User: The target is a DUF1292 domain-containing protein from Bacillota, possibly just one domain of it, and the binder is an antibody Fv.

Target: MEFSKVATEMNTRIENGEQETVEIELDHGEIVNCAIMIVLTVNDKDYIVLLPLDKNGQNHDGNVWFYEFIWDGSDKEPELGYISDDAEYEAVSEAFDLYLDDVEFDELVELPEEGLDGEE

Starting design: VH: QVQLVQSGAEMKKPGSSVKVSCKASGGKFNRFKIDWVRQAPGQGLEWMGGISNRRGKLKYAEKFQGRLTITADRATNTAYMELSSLRFEDTAIYYCARLQYKRDSLFKKQYWGQGTLVTVSS VL: DIVMTQSPLSLPVTPGEPASISCRSNQSINHPLFWFNFNWYLQRPGQSPQVLIYFAFIQAPGVPDRFSGSGSGTDFTLKISRVEAEDVGVYYCMQKTRRQKTFGPGTKVDIK

Where does the antibody sit?

Advisor: It covers an acidic helical stretch, roughly E90 to E104, along with nearby loops and hydrophobic strand residues such as M37 and L51. H: and L: mark the antibody's heavy and light chains, and unprefixed residues belong to the target. Numbering is sequential along each chain. Every structure here, and every verdict on whether a swap helps, hurts or preserves binding, is computed rather than measured.

User: What does R to Y at position H:54 do?

Advisor: It is predicted to be harmless, and the starting design remains the current lead. Tyrosine keeps arginine's contact with L98 but trades the D101 salt bridge for a hydrogen bond to E94. Elsewhere, H:R31 pairs with D97 and H:S52 bonds to D101, while H:K108 loses E104. These exchanges may cancel out.

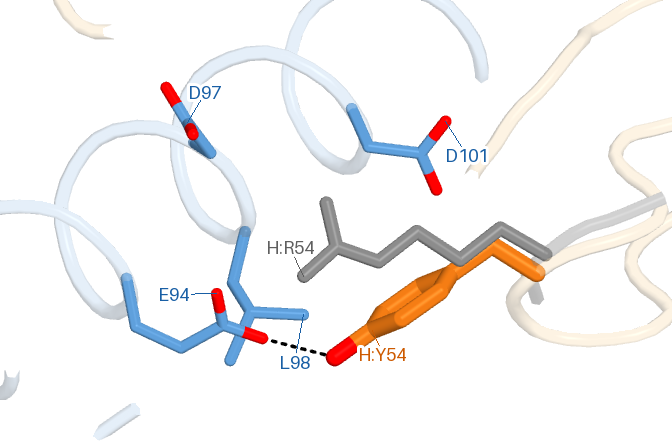
R to Y at position H:54 beside E94, D97, L98 and D101, with the old side chain gray, the new one orange and target residues blue. The close-ups each come from a single predicted structure, whose polar contacts are dashed; only those that persist from model to model count as bonds in the text.

User: How about R to S at H:54, L to Y at H:58 and D to T at H:104 together?

Advisor: This variant is disfavored by the calculation and dropped. Originally, H:R54 meets L98 and D101, H:L58 touches L111, and H:D104 hydrogen-bonds to V64, Y89 and S93. The model cannot place the variant reliably, so its contacts are unknown and no single swap can be blamed.

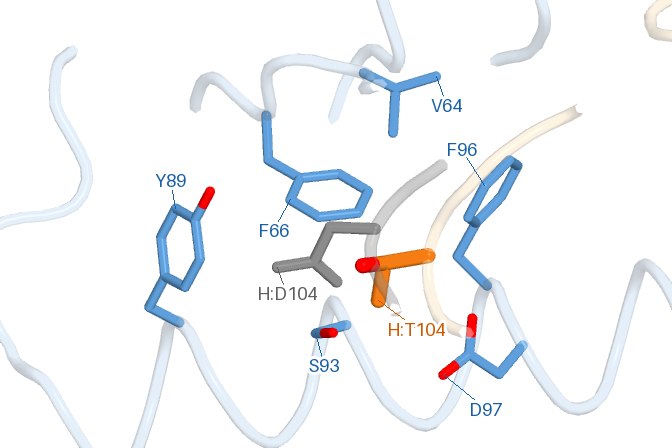
D to T at H:104, with V64, Y89, S93 and D97.

User: And R to K at L:99?

Advisor: Predicted binding is about the same, so the lead stays. Arginine forms a salt bridge with E107, whereas lysine only grazes D106, and neighboring L:R98 loses its bridge to D106. These charge pairs appear dispensable.

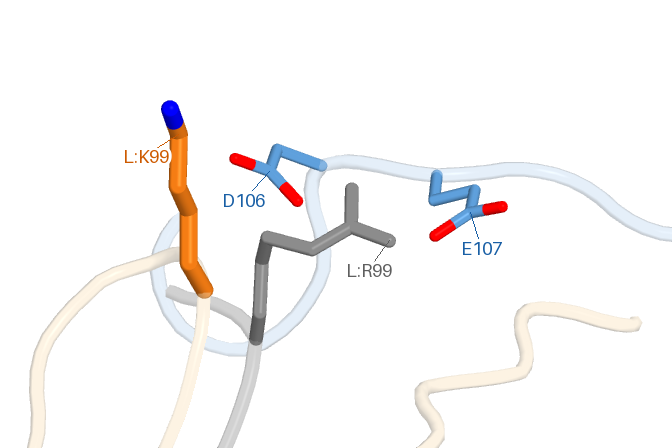
R to K at L:99, with D106 and E107.

User: What about I to L at H:51?

Advisor: The predicted effect is neutral, and the swap is not kept. Isoleucine rests against L111 and L116, while leucine reaches only L111, suggesting that the L116 contact adds little.

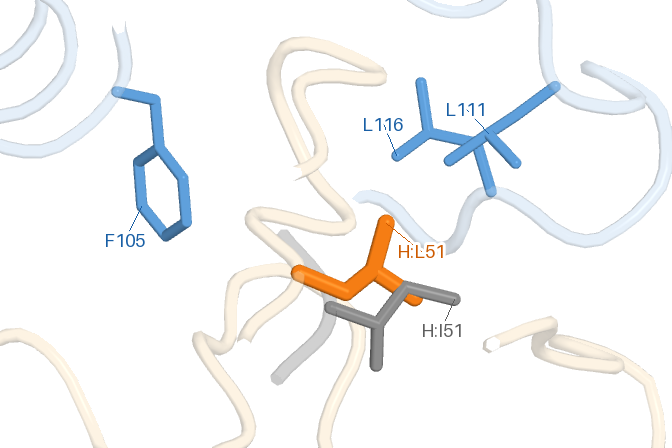
I to L at H:51, with F105, L111 and L116.

User: What happens with F to L at L:57?

Advisor: The calculation finds little difference, leaving the lead unchanged. The ring lies against L51 and L53, but the smaller leucine makes no lasting contact. The antibody shifts, losing L:Q59's hydrogen bond to H60 among other contacts. New ones, including H:R31's salt bridge to D97, may compensate.

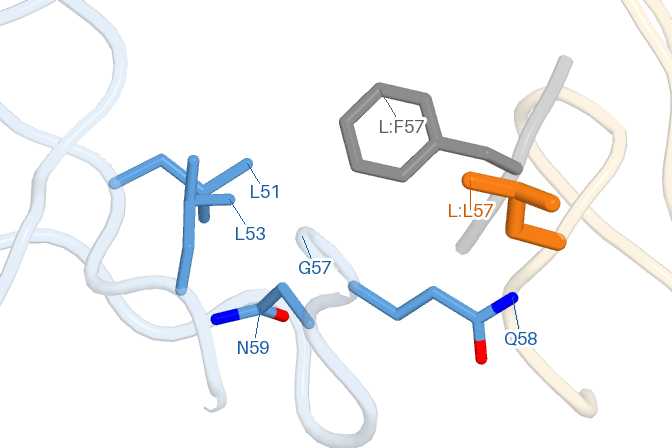
F to L at L:57, with L51 and L53.

User: And K to R at H:33?

Advisor: This is predicted to strengthen binding, and the variant becomes the current lead. Lysine touches E104 and F105 and forms a salt bridge with D101. Arginine retains these and also bridges to E104, plausibly because its broad guanidinium group can serve both carboxylates. The pose adjusts too, with H:R31 meeting D97 and H:R103 losing its bond to S93.

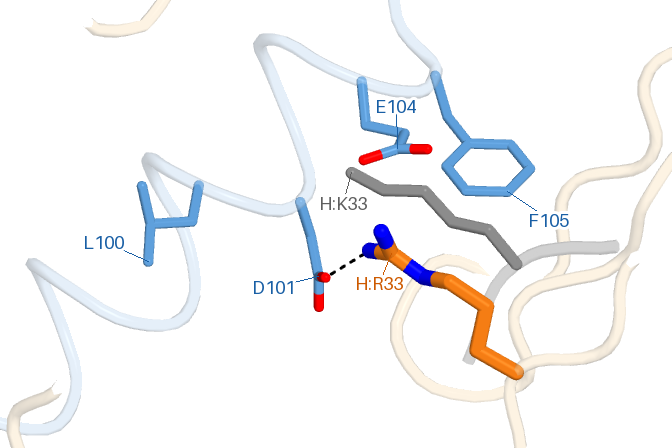
K to R at H:33, with D101, E104 and F105.

User: What does S to K at H:105 do?

Advisor: The variant is more likely to bind, by the model, and takes over as lead, carrying H:R33 along. Serine hydrogen-bonds to the G62 backbone, whereas the longer lysine bonds to the D61 backbone and to N63. Its reach and charge probably suit this acidic loop. An accompanying shift may contribute, moving H:R31 from D97 to a salt bridge with E94 and letting H:Y101 bond to E90.

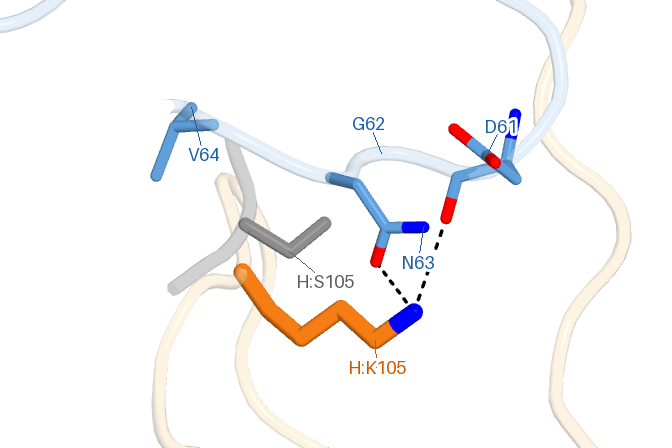
S to K at H:105, with D61, G62 and N63.

User: How about K to R at H:57, R to H at H:103 and R to W at L:98?

Advisor: The predicted effect is strongly negative, so the lead stands. In the lead, H:K57 touches F105, H:R103 pairs with D86 and E90, and L:R98 touches V109. No dependable placement emerges for the variant. Removing positive charge opposite an acidic surface could be costly, but the swaps cannot be separated.

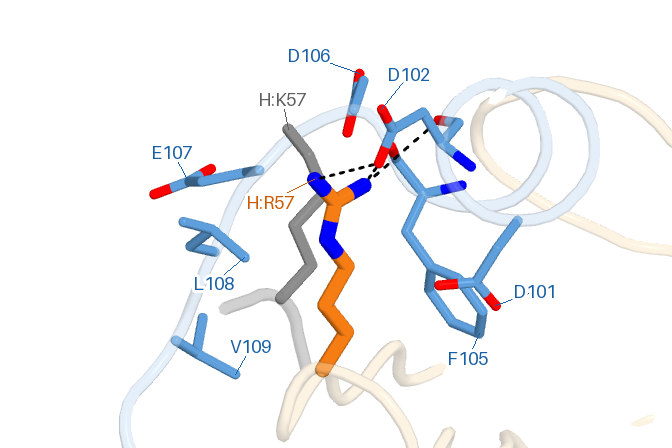
K to R at H:57, with D102, F105 and V109.

User: And S to Y at H:52, R to F at H:103 and L to S at H:106?

Advisor: The calculation heavily disfavors this combination, and it is discarded. The antibody docks differently. Tyrosine still touches F105, as serine does. H:F103 abandons the D86 and E90 salt bridges for M37, V64, F96 and L100. H:S106 loses leucine's hold on M37, L51, G62 and F96. The ring apparently cannot make up for the lost charge pairs and leucine anchor, though no swap is isolated.

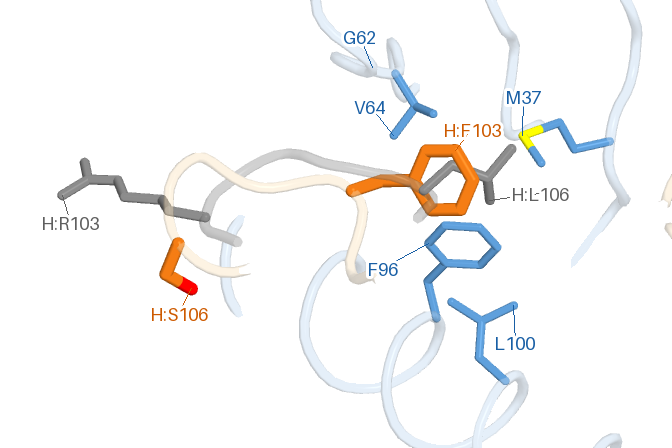
R to F at H:103 and L to S at H:106, with M37, V64, F96 and L100, and the old binder overlaid on the new pose.

User: What about D to S at H:104?

Advisor: It is predicted to weaken binding greatly and is not adopted. Serine keeps the hydrogen bonds to V64, Y89 and S93, losing only aspartate's packing against Y89. The cost may lie in the wider shift, which breaks H:Y101's bonds to E90 and S93, although H:Y101 gains one to D101.

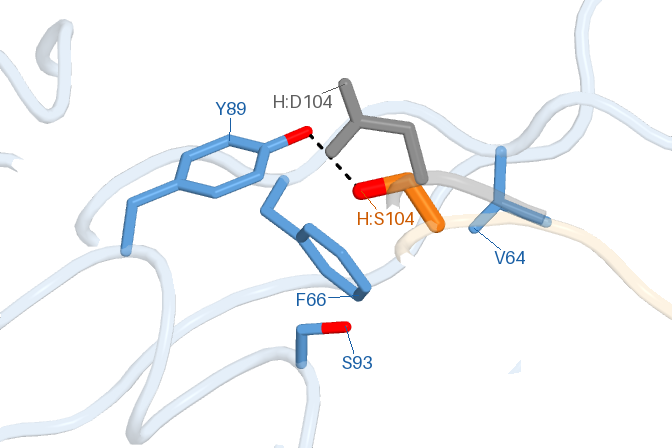
D to S at H:104, with V64, F66, Y89 and S93.

User: And F to I at L:34?

Advisor: This variant is far less likely to bind, by the model, so the lead holds. Neither side chain makes persistent target contact, yet the pose moves, with H:R31 losing E94 and H:K57 gaining D102. The ring may support its own loop.

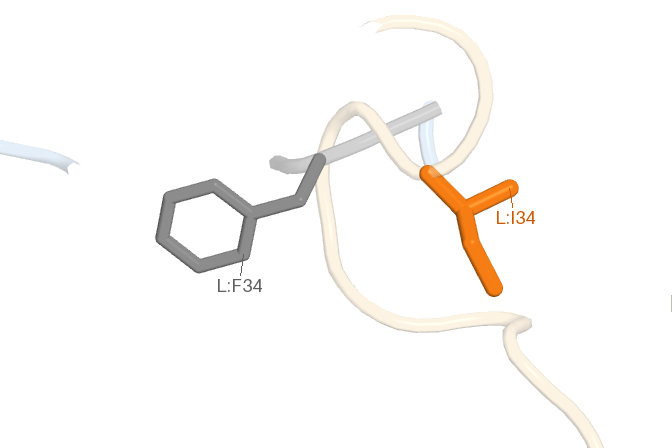
F to I at L:34, with the old binder overlaid on the new pose and no target residue near enough to draw.

User: What does W to G at L:35 do?

Advisor: It is predicted to be very harmful and is left behind. Neither residue engages the target consistently, and although the pose shifts, giving H:K57 a bridge to D102, the contacts do not explain the result. Replacing a large ring with flexible glycine might loosen the loop.

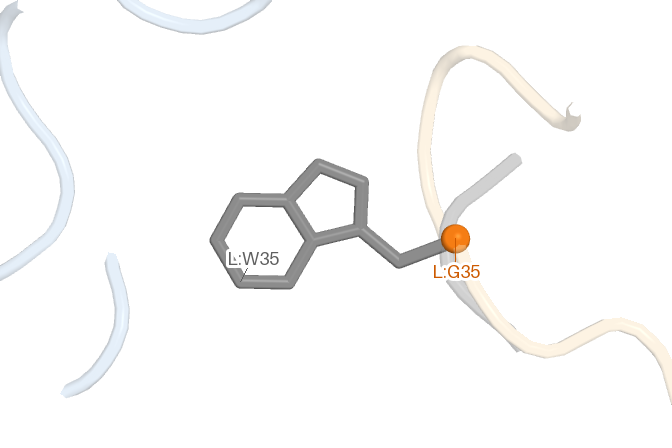
W to G at L:35, with the old binder overlaid on the new pose and no target residue within drawing range.

User: How about D to S at H:104, K to E at H:109 and K to N at L:101?

Advisor: The predicted effect is positive, and all three enter the current lead. H:S104 again keeps the bonds to V64, Y89 and S93. Position H:109 has no regular target contact either way, and L:N101 gives up lysine's salt bridge with E104. Since the serine swap alone is strongly disfavored, one or both companions seem to change its context, though the contacts do not show how.

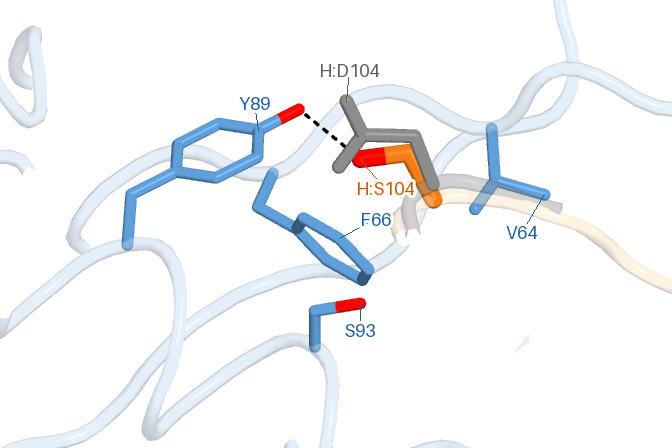
D to S at H:104, with V64, F66, Y89 and S93.

User: And F to W at L:34, F to I at L:57 and R to K at L:99?

Advisor: Binding is predicted to weaken sharply, and the lead is retained. L:F34 touches V103 in this lead, and tryptophan loses that contact. L:57 only brushes the target with either residue, and L:99 stays clear. As the pose shifts, H:R33 loses D101 and H:Y101 loses its bonds to E90 and S93. The earlier variants make L:34 a suspect, without isolating it here.

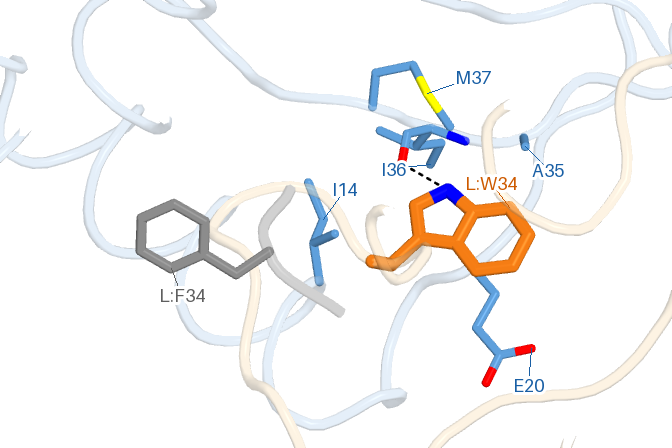
F to W at L:34, with I14, E20, A35, I36 and M37.

User: Which design is best overall?

Advisor: It is the one carrying H:R33, H:S104, H:K105, H:E109 and L:N101. It has a confidently modelled interface and is far more likely to bind than the start, by the model.

Final design: VH: QVQLVQSGAEMKKPGSSVKVSCKASGGKFNRFRIDWVRQAPGQGLEWMGGISNRRGKLKYAEKFQGRLTITADRATNTAYMELSSLRFEDTAIYYCARLQYKRSKLFKEQYWGQGTLVTVSS VL: DIVMTQSPLSLPVTPGEPASISCRSNQSINHPLFWFNFNWYLQRPGQSPQVLIYFAFIQAPGVPDRFSGSGSGTDFTLKISRVEAEDVGVYYCMQKTRRQNTFGPGTKVDIK

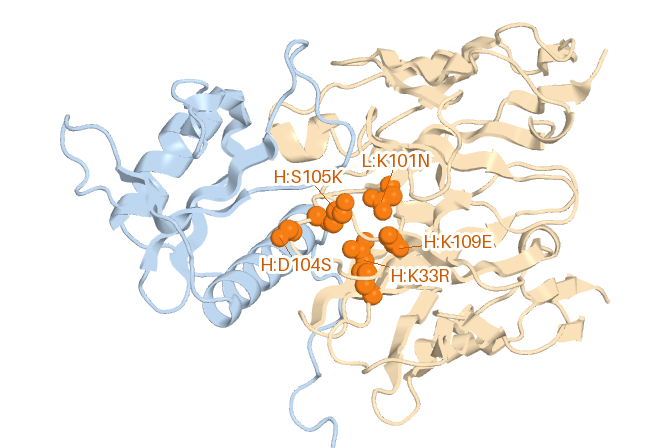
The final complex, with the target pale blue, the binder pale orange and side chains that differ from the start as orange spheres.

User: What does this target want from a binder?

Advisor: The predictions favor long, positive side chains along the acidic helix, especially arginine at H:33 spanning D101 and E104, plus lysine at H:105 reaching the D61 to N63 loop. In the best model, H:R103 meets D86 and E90, H:R31 and H:R54 meet E94, and H:K108 meets D97 and D101. H:Y101 hydrogen-bonds to E90 and S93, while H:L106 supplies a hydrophobic anchor against M37, L51 and F96.

Modest swaps at H:51, L:57 and L:99 appear tolerated individually, as does tyrosine at H:54. The predictions argue against replacing L:F34 or L:W35 despite their sparse contacts, and against combinations that remove H:R103 or H:L106. Serine at H:104 is favored only in company with H:E109 and L:N101.